# Reading an Interface Change by Change: A Minibinder on a UspA-Family Protein

The target is a nucleotide-binding protein of the UspA family, possibly one domain of a longer chain. The binder is a minibinder, a small designed protein of 76 residues.

Target sequence: MAPSNVLVALDGSPLAEDALAHALETFECRVTVLNVVTPIDGSMSEGGIVGADEERRQSARERTEQIVERVSTDQDDDRTVETVVEVGDPAEAILSFVDEHDVDHVVIGSHGGDRGRLARRLLGTVTTAVVGEAPVTVTVVR

Starting binder sequence: SYELPEPKPYNSKTGKYEPNPDFSVKVTYKNGKEYITIEAKKIGSAEAEIKDDTLDVYVTDKDGNKYIFEFEKKKQ

In silico complex, binder last:
Amino acid sequence: MAPSNVLVALDGSPLAEDALAHALETFECRVTVLNVVTPIDGSMSEGGIVGADEERRQSARERTEQIVERVSTDQDDDRTVETVVEVGDPAEAILSFVDEHDVDHVVIGSHGGDRGRLARRLLGTVTTAVVGEAPVTVTVVR
Amino acid sequence: SYELPEPKPYNSKTGKYEPNPDFSVKVTYKNGKEYITIEAKKIGSAEAEIKDDTLDVYVTDKDGNKYIFEFEKKKQ
């Protein structure tokens, strides 16, 4: 069954463009890009903390929109790709989004382990959590 | 791009090569990248490992069955 609502998760992986490109090439349905930014430790000042998180959220949105524009242009794809930026834990944010928005397929980039001892592993920590807990099909790009 | 033939998974709990209708694993190569698609309802965990002759995908379901998909790499 072909999916009707695909989520591309940007978890800080440098494979974000590859994940989005795969989604747009493979599926002709709605695609949403979710970029999750980890919060900054705010022990110094709440006012500064709020401003710093909002600035990071805005910067992430701009980078995400640039990625979407570049990939869509390269593939001559004219779909409107919704971009969403959240601050929080990546695995929890991805899983909540899947549940709340009736996502039926997740595409996520994954480095695998560190260089060296874990280089042969294909799935990172966030990806492993998403594959294990998501109630939908997951494609991992490495 | 090309899709590797899906192997019959080995179930280490039963000691048999047998499919599980509740999930499947697909591996596709494109531009030197591997795309691993896991079709399942809430499995317990999955991992993948590159070996000399195979790409292995390990799936543990919620009942504790452990499946090994050994995809053979094509020679070019």
């Amino acid at each position: 069954m072909a999916p009707s609502n695909v989520l591309v998760a940007l978890d800080g992986s440098p494979l974000a463009e590859d994940a989005l490109a795969h989604a747009l090439e493979t599926f002709e349905c709605r695609v949403t890009v979710l970029n999750v930014v980890t919060p900054i430790d705010g022990s110094m000042s709440e006012g500064g903390i709020v401003g710093a998180d909002e600035e990071r959220r805005q910067s992430a949105r701009e980078r995400t929109e640039q990625i979407v524009e570049r990939v869509s242009t390269d593939q001559d794809d004219d779909r409107t790709v919704e971009t969403v930026v959240e601050v929080g834990d990546p695995a929890e944010a991805i899983l909540s989004f899947v549940d709340e928005h009736d996502v039926d397929h997740v595409v996520i980039g994954s480095h695998g382990g560190d260089r060296g001892r874990l280089a042969r592993r294909l799935l990172g920590t966030v990806t492993t959590a998403v594959v294990g807990e998501a109630p939908v099909t997951v494609t991992v790009v490495r | 791009s090309y899709e590797l033939p899906e192997p019959k998974p080995y179930n280490s709990k039963t000691g048999k090569y047998e499919p599980n209708p509740d999930f499947s694993v697909k591996v596709t190569y494109k531009n030197g990248k591997e795309y691993i698609t896991i079709e399942a309802k809430k499995i317990g965990s999955a991992e993948a490992e590159i070996k000399d002759d195979t790409l292995d995908v390990y799936v543990t379901d919620k009942d504790g069955n452990k499946y090994i998909f050994e995809f053979e790499k094509k020679k070019q």

The structures here are computed, and so is every effect on binding, which comes from the way a structure prediction model scores the interface; nothing was measured.

In the predicted pose, the binder's second strand runs beside a target strand. Binder residues Glu34, Ile36 and Ile38 make backbone hydrogen bonds with target residues Arg142, Val140 and Val138. Around this core, binder Lys30 and Lys33 form salt bridges with target Glu25 and Asp18, and binder Tyr35 rests against target His22, Thr139 and Val141. The binder's third strand faces the target loop around Leu122, where binder Ala48 and Ile50 make further backbone hydrogen bonds. Binder Ile43, in the loop between these strands, lies against target Val131.

Each variant below is compared with the baseline, meaning the best design so far. Before reading on from the old contacts, try to guess the outcome.

## 1. Ala40Ile + Glu47Pro + Glu49Lys

Three binder residues change together. Ala40, in the loop after strand 2, lightly touches target Ala134, Pro135 and Val136. Glu47 and Glu49, both in strand 3, graze the target's arginine-rich loop: Glu47 meets Arg121 and Leu123, and Glu49 meets Arg120 and Leu122.

The combination is predicted to destabilize the complex strongly, so the baseline stays as it is. The model finds no placement reliable enough to read new contacts from. One likely factor is charge, since the variant removes two negative side chains near target arginines and adds a positive one. The three changes cannot be judged separately.

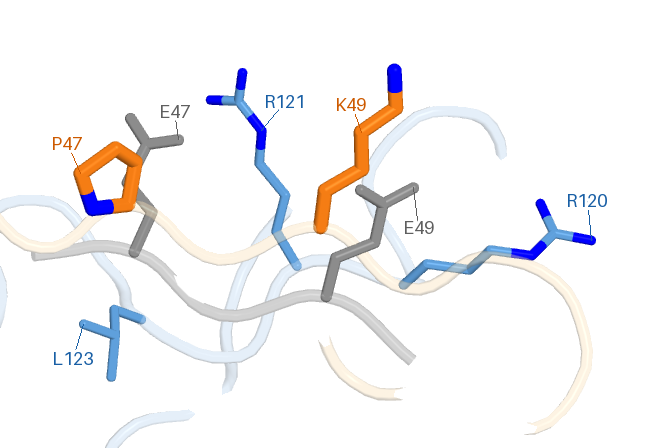
Close-up of Glu47Pro and Glu49Lys, with the variant laid onto the earlier design's pose: old side chains gray, new ones orange, and target residues Arg120, Arg121 and Leu123 blue. Each close-up shows one of several predicted models, with close polar atoms joined by dashes; some don't hold up in repeat predictions, and the text doesn't count them.

## 2. Ala40Phe

The same loop position is now changed alone. Binder Ala40 is a small residue with only light contact to target Ala134, Pro135 and Val136.

A large destabilization of the complex is predicted, and the baseline is kept. Again the predicted pose is too uncertain to interpret. Phenylalanine is far bulkier than alanine, so a plausible reading is that this spot has no room for a large ring.

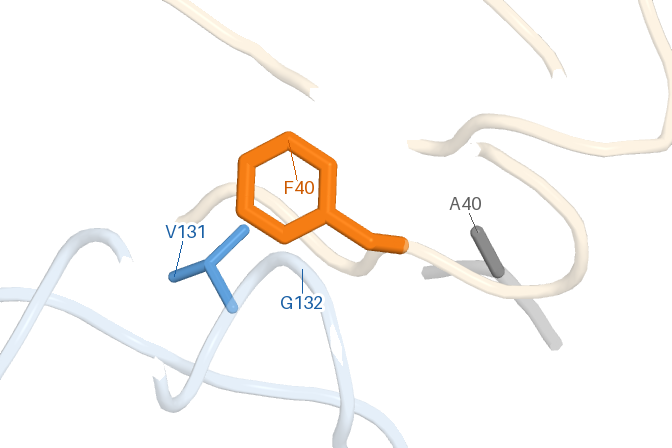
Close-up of Ala40Phe, with the variant laid onto the earlier design's pose and target residues Val131 and Gly132 shown.

## 3. Ala40Gln + Ala48Ile

Position 40 takes a polar side chain, while Ala48, in the middle of strand 3, takes a larger greasy one. The old Ala48 lies against target Leu122 and shares a backbone hydrogen bond with it; the old Ala40 has only its light loop contacts.

This pair is predicted to stabilize the complex, and both changes are carried into the new baseline. The Gln40 side chain hydrogen-bonds to the backbone of target Val131 and Ala134, and Ile48 rests against target Leu123. Binder Lys33 also reaches target Leu15. In exchange, the Ala48 backbone bond disappears, as do contacts from binder Ile38, Ile50 and Leu55. The new polar and greasy contacts probably outweigh these losses, but the two changes share the credit.

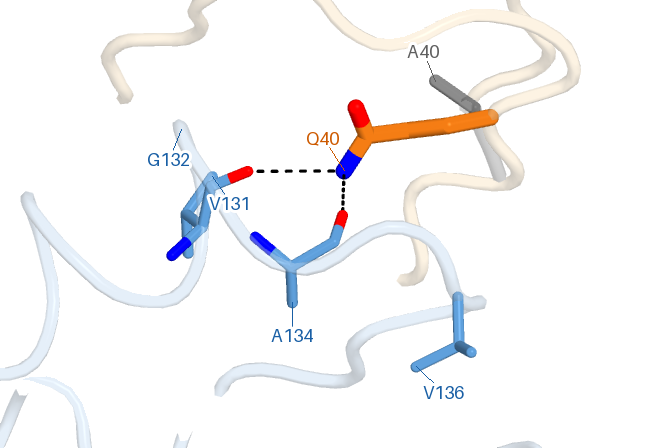
Close-up of Ala40Gln, with target residues Val131, Gly132, Ala134 and Val136.

## 4. Glu34Tyr

Binder Glu34 sits in strand 2, opposite target Arg142. It makes a backbone hydrogen bond with that residue, and its negative side chain also forms a salt bridge with it. The change replaces the charge with an aromatic ring.

The variant is predicted to stabilize the complex, and Tyr34 joins the baseline. The backbone hydrogen bond to Arg142 remains, but the salt bridge is gone. Nearby, binder Gln40 now touches target Val136 and loses its hydrogen bond to Ala134. These contacts do not explain the gain. They do show that a visible salt bridge is not always worth keeping.

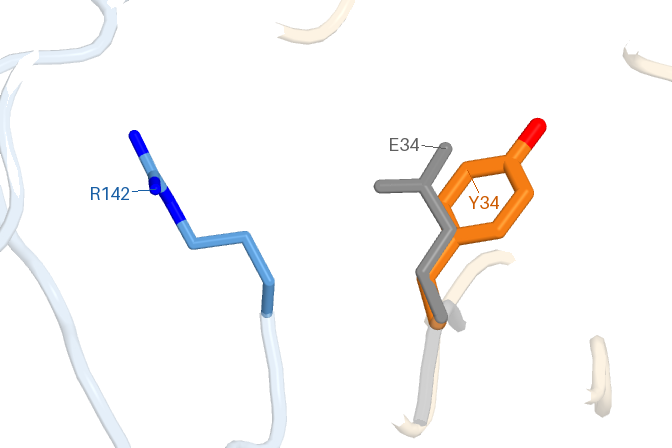
Close-up of Glu34Tyr beside target residue Arg142.

## 5. Tyr34Lys + Ile36Lys

Both changes fall in strand 2, and both introduce lysine. Binder Tyr34 has its backbone hydrogen bond with target Arg142, and binder Ile36 has one with target Val140.

Together they are predicted to destabilize the complex by a wide margin, leaving the baseline unchanged. No trustworthy pose emerges. Two new positive charges close to the positively charged Arg142 would be expected to cause repulsion, although the variant does not show which lysine does more harm.

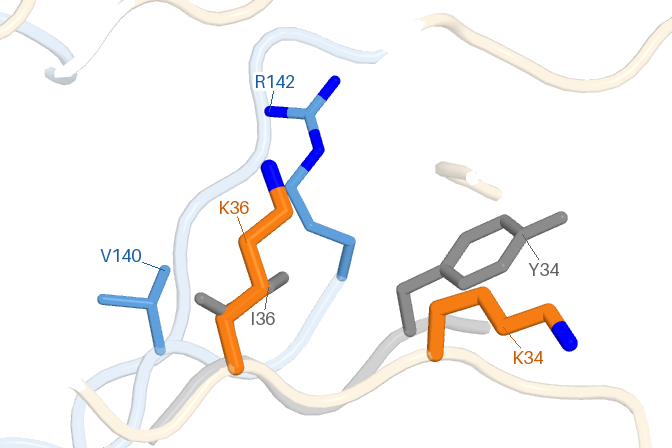
Close-up of Tyr34Lys and Ile36Lys, with target residues Val140 and Arg142.

## 6. Ile36Lys + Ala46Trp

Ile36Lys returns with a different partner. Binder Ile36 is bonded through its backbone to target Val140. Binder Ala46, at the start of strand 3, lightly touches target Leu123 and Val131, and here it becomes tryptophan, the largest side chain.

The complex is again predicted to be strongly destabilized, and the baseline stands. The model cannot place the variant with confidence. Ile36Lys is common to this variant and the last, which casts suspicion on a charged side chain at position 36, but the bulky Trp46 could be at fault too.

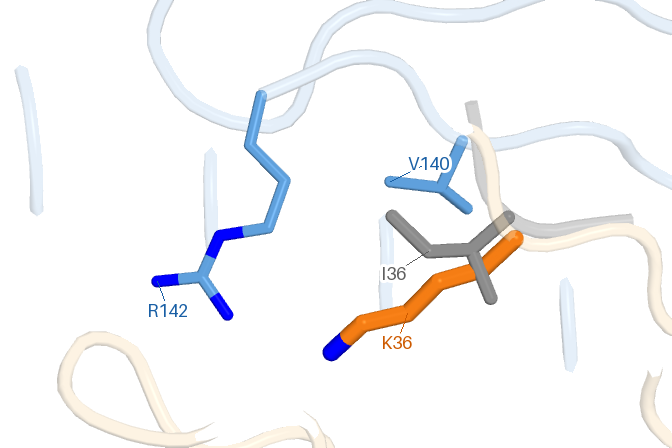
Close-up of Ile36Lys, with target residues Val140 and Arg142.

## 7. Lys30Ile + Ile48Met

Binder Lys30, in strand 1, forms a salt bridge with target Glu25, on a target helix. Binder Ile48, in strand 3, rests against target Leu123 and Val140. The first change removes a charge; the second swaps one greasy side chain for a more flexible one.

The pair is predicted to destabilize the complex, and neither change is kept. Ile30 only brushes target His22, while Met48 holds both old contacts and adds one to Arg142. The lost salt bridge is the likelier cause, since isoleucine cannot pair with glutamate, but the changes were not tested apart.

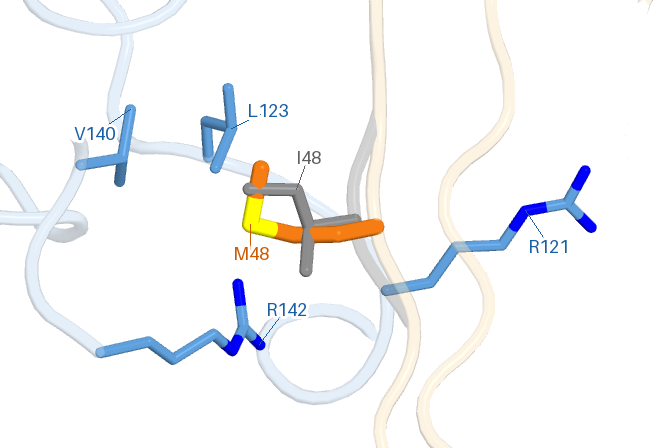
Close-up of Ile48Met, with target residues Arg121, Leu123, Val140 and Arg142.

## 8. Tyr34Arg + Tyr35Lys + Glu47Arg

Three positive side chains arrive at once. In strand 2, binder Tyr34 is bonded through its backbone to target Arg142, and binder Tyr35 lies against target His22 and Val141. In strand 3, the side chain of binder Glu47 hydrogen-bonds to the backbone of target Leu123.

A severe destabilization of the complex is predicted, and the baseline is retained. No dependable pose is available for comparison. Piling positive charge onto a surface that already carries Arg121 and Arg142 is the probable problem, though the share of each change is unknown.

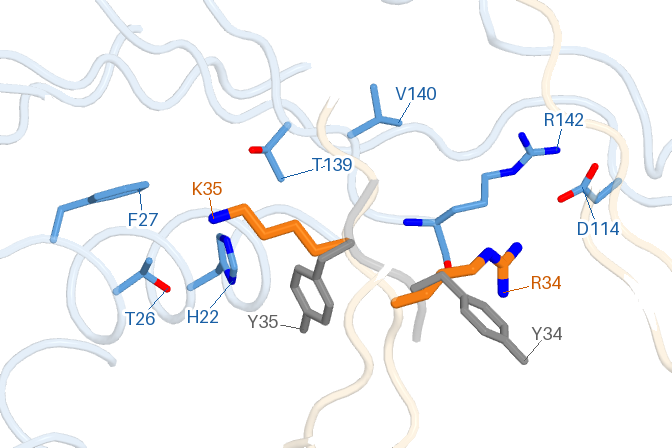
Close-up of Tyr34Arg and Tyr35Lys, with the variant laid onto the earlier design's pose and target residues including His22, Thr139, Val140 and Arg142.

## 9. Ile48Gln

This variant tests strand 3 position 48 alone. Binder Ile48 touches target Leu123 and Val140, two greasy residues, and the change makes the side chain polar.

It is predicted to destabilize the complex, so Ile48 stays in the baseline. Gln48 still lies against Val140 and gains Arg142, but it loses Leu123. A polar side chain is probably a poorer match for this greasy patch.

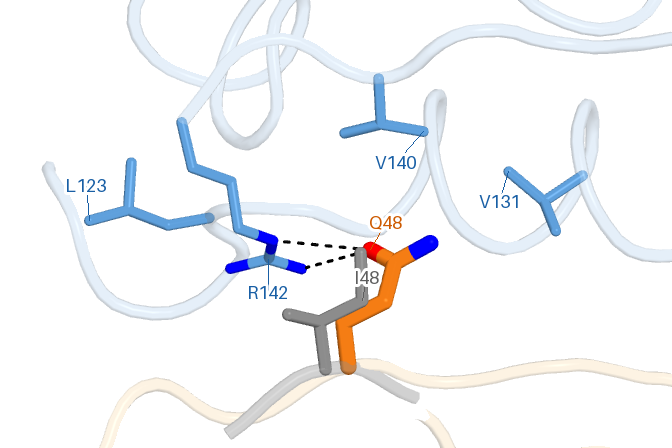
Close-up of Ile48Gln, with target residues Leu123, Val131, Val140 and Arg142.

## 10. Glu39Gln

Binder Glu39, near the end of strand 2, has only a light contact with target Thr137. Glutamine is almost the same size but carries no charge.

The predicted stability of the complex is essentially unchanged, and the baseline keeps Glu39. Gln39 touches Thr137 just as lightly. The negative charge here appears to do little for binding, as one might expect from so slight a contact.

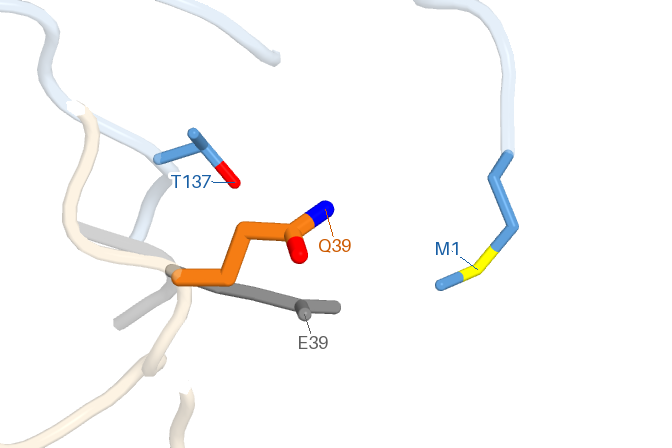
Close-up of Glu39Gln, with target residues Met1 and Thr137.

## 11. Asn31Lys + Glu39Ala + Ile50Val

These changes are scattered. Binder Asn31, in the loop after strand 1, has no lasting contact with the target. Binder Glu39 lightly touches target Thr137, and binder Ile50, in strand 3, lies against target Arg142.

The trio is predicted to stabilize the complex, and all three changes enter the baseline. At the changed positions the contacts are the same as before. The differences lie in the neighboring loop, where binder Ile43 now rests against target Val131 and binder Gly44 gains a backbone hydrogen bond with target Gly132; Gln40 loses its touch on Val136. The firmer loop may account for the gain, but which change brings it about is unresolved.

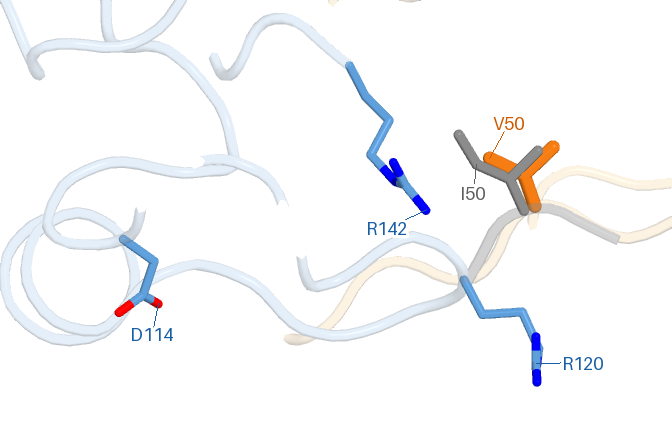
Close-up of Ile50Val, with target residues Asp114, Arg120 and Arg142.

## 12. Ala39Pro

Position 39 changes again, this time from the small alanine to the rigid proline. Binder Ala39 lightly touches target Thr137 near the end of strand 2.

The variant is predicted to destabilize the complex strongly, and Ala39 remains. Pro39 still grazes Thr137, but the Ile43 contact with Val131 and the Gly44 bond with Gly132 both vanish, while Gln40 regains Val136. Proline generally fits poorly within a strand, so the harm probably comes through the backbone.

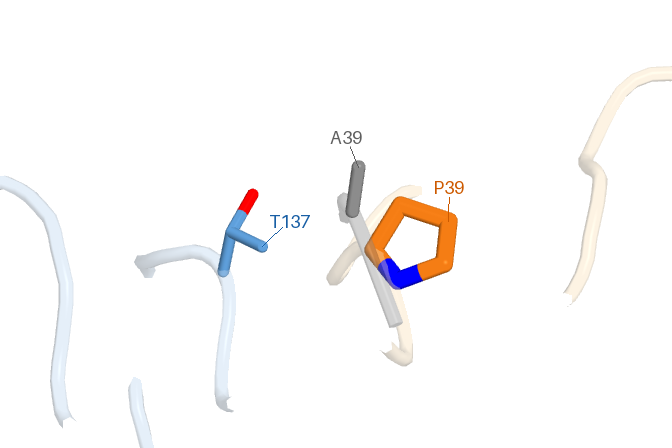
Close-up of Ala39Pro beside target residue Thr137.

## 13. Glu47Met

In the baseline, the side chain of binder Glu47 hydrogen-bonds to the backbone of target Leu122 and Leu123 and also lies against Leu122. Methionine is similar in length but uncharged and greasy.

The change is predicted to destabilize the complex, and the baseline holds. Met47 merely skims target Arg121 and Leu122, and the bond between binder Gly44 and target Gly132 is lost as well. The likely reason is that methionine cannot replace glutamate's hydrogen bonds.

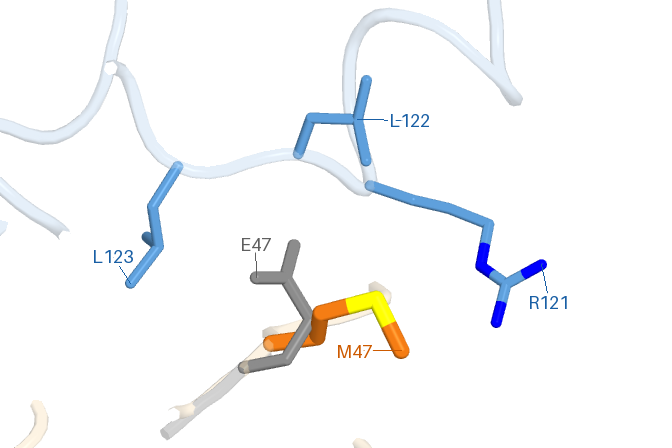
Close-up of Glu47Met, with target residues Arg121, Leu122 and Leu123.

## 14. Ile48Phe

Binder Ile48 now touches target Leu123, Val140 and Arg142 from strand 3. Phenylalanine keeps the greasy character but adds a large, flat ring.

This too is predicted to destabilize the complex, and Ile48 is kept. Phe48 still meets Leu123 and Val140 but not Arg142, and the Gly44 bond with Gly132 disappears. The ring may simply be too large for its surroundings.

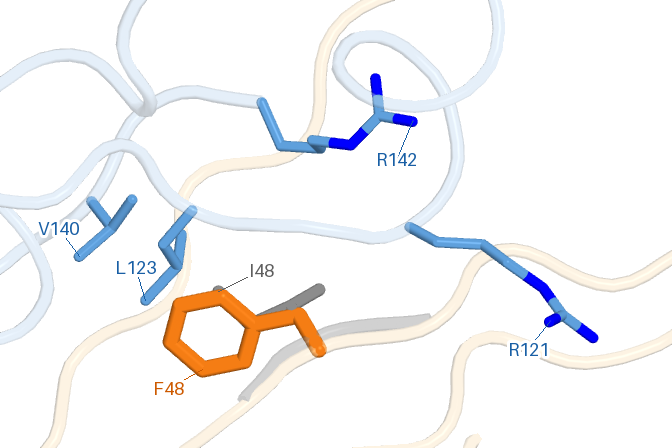
Close-up of Ile48Phe, with target residues Arg121, Leu123, Val140 and Arg142.

## 15. Glu47Asp + Lys73Arg

Aspartate has the same charge as glutamate on a shorter side chain. Binder Glu47 supplies hydrogen bonds to the backbone of target Leu122 and Leu123. Binder Lys73, in a loop, makes no lasting contact with the target.

The pair is predicted to destabilize the complex, and neither change is adopted. Asp47 still lies against Leu122, but both of its hydrogen bonds are gone, along with the one between Gly44 and Gly132. Arg73 makes no steady contact either. Asp47 is probably too short to reach, although the two changes were made together.

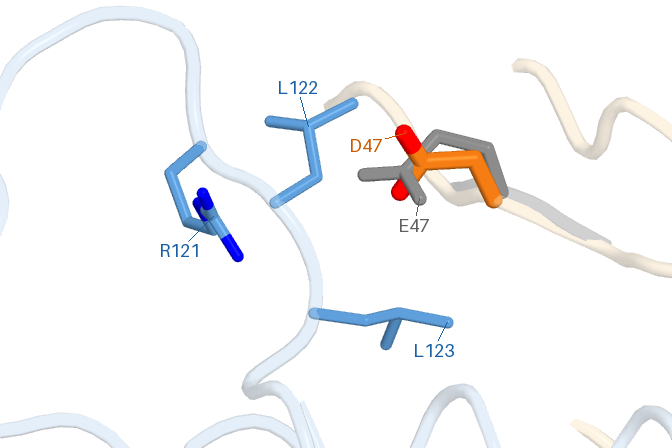
Close-up of Glu47Asp, with target residues Arg121, Leu122 and Leu123.

## 16. Tyr35Leu + Lys42Arg + Glu47Gln

Binder Tyr35, in strand 2, lies against target His22 and Val141. Binder Lys42, in the following loop, has a backbone hydrogen bond with target Ala134 and rests on Pro135. Binder Glu47 again holds the backbone of target Leu122 and Leu123 through its side chain.

The combination is predicted to destabilize the complex severely, and the baseline does not move. Leu35 keeps both old contacts, Arg42 loses its backbone bond, and Gln47 touches Leu123 but makes no hydrogen bonds. The Gly44 bond also goes. A new salt bridge between binder Lys31 and target Glu25, and a contact from Ile43 to Gly132, do not compensate. The loss of several hydrogen bonds is a reasonable explanation, but no single change can be blamed.

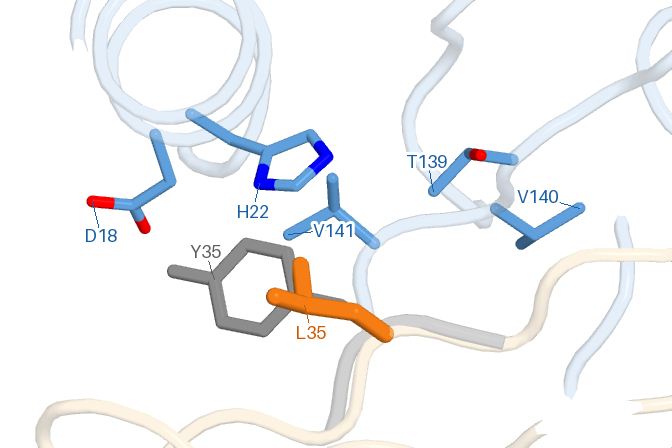
Close-up of Tyr35Leu, with target residues Asp18, His22, Thr139, Val140 and Val141.

## 17. Glu47Pro

Proline returns to position 47, now alone. The Glu47 it replaces makes side-chain hydrogen bonds to the backbone of target Leu122 and Leu123.

The complex is predicted to be destabilized, and Glu47 remains. Pro47 has no steady contact with the target. Binder Gly44, Ile48 and Glu49 lose their contacts with target Gly132, Leu123 and Arg121, while binder Ile36 gains one with Arg142. Proline's side chain cannot form hydrogen bonds, which probably explains at least part of the loss.

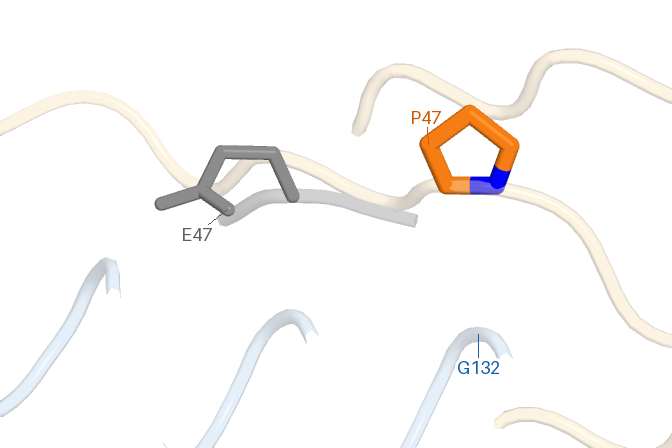
Close-up of Glu47Pro, with the old binder laid onto the new pose and target residue Gly132 shown.

## 18. Ile36Leu

This is a subtle swap in strand 2: isoleucine and leucine have the same atoms, branched differently. Binder Ile36 is joined to target Val140 by a backbone hydrogen bond.

Even so, a large destabilization of the complex is predicted, and Ile36 is retained. The bond to Val140 survives, and binder Glu49 even gains a salt bridge with target Arg120. The contacts therefore do not explain the result; a strict demand on side-chain shape is one possibility.

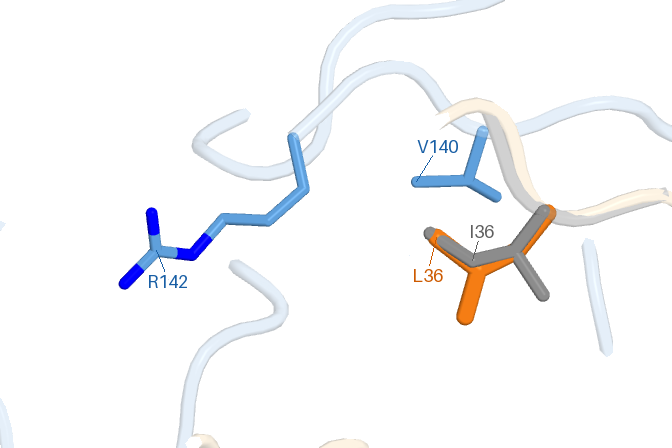
Close-up of Ile36Leu, with target residues Val140 and Arg142.

## 19. Tyr35Met

Binder Tyr35, in strand 2, presents its aromatic ring to target His22 and Val141. Methionine is greasy and flexible, with no ring.

The variant is predicted to destabilize the complex, and Tyr35 stays. Met35 touches His22 and Thr139 but loses Val141. Binder Ile43 also leaves Val131, and Glu47 leaves Leu122. The likely reason is that a flexible chain is a weaker substitute for the ring.

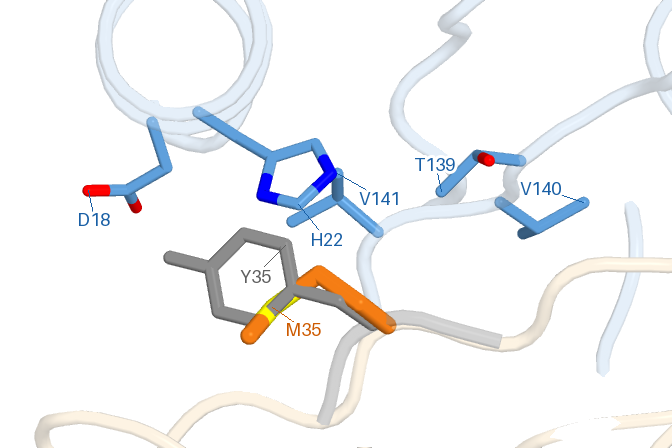
Close-up of Tyr35Met, with target residues Asp18, His22, Thr139, Val140 and Val141.

## The final design

The best design overall is the baseline set by Asn31Lys + Glu39Ala + Ile50Val. With the earlier gains it carries six changes from the start: Asn31Lys, Glu34Tyr, Glu39Ala, Ala40Gln, Ala48Ile and Ile50Val. It is predicted to form a far more stable complex than the starting design, in a pose the model places with confidence.

Final binder sequence: SYELPEPKPYNSKTGKYEPNPDFSVKVTYKKGKYYITIAQKKIGSAEIEVKDDTLDVYVTDKDGNKYIFEFEKKKQ

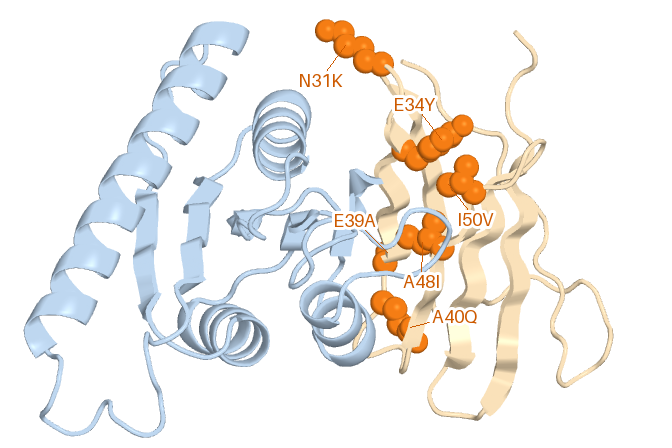
The whole final complex, with the target pale blue, the binder pale orange, and the side chains that differ from the start as orange spheres.

## What this target wants from a binder

The predictions favor a binder strand paired with the target strand from Val138 to Arg142, held by the backbones of binder residues 34, 36 and 38. Within it, position 36 favors isoleucine: leucine alone is strongly disfavored, and lysine appears only in failing combinations. Position 35 favors tyrosine against His22 and Val141. Methionine alone does worse, as do the combinations containing leucine or lysine. Position 34 favors tyrosine over glutamate, and the combinations that put lysine or arginine there, near Arg142, do badly.

In strand 3, position 47 favors glutamate, whose side chain holds the backbone of Leu122 and Leu123. Methionine and proline alone are worse, and aspartate, glutamine and arginine fare no better in combinations. Position 48 favors isoleucine over glutamine or phenylalanine. Its advantage over the original alanine is less certain, because that change came with Ala40Gln.

In the connecting region, position 39 tolerates several side chains but not proline, and position 40 appears to favor a polar glutamine and to reject phenylalanine. Backbone contacts from binder Lys42 and Gly44 to Ala134 and Gly132 also belong to the best predicted interface.

At the edge, lysines at 30 and 33 suit the acidic Glu25 and Asp18, although position 30 was changed only alongside another residue and position 33 never was. Overall, the predictions advise against adding positive charge near the target's arginines, placing proline in the binding strands, or trading a well-matched side chain for one that merely looks similar.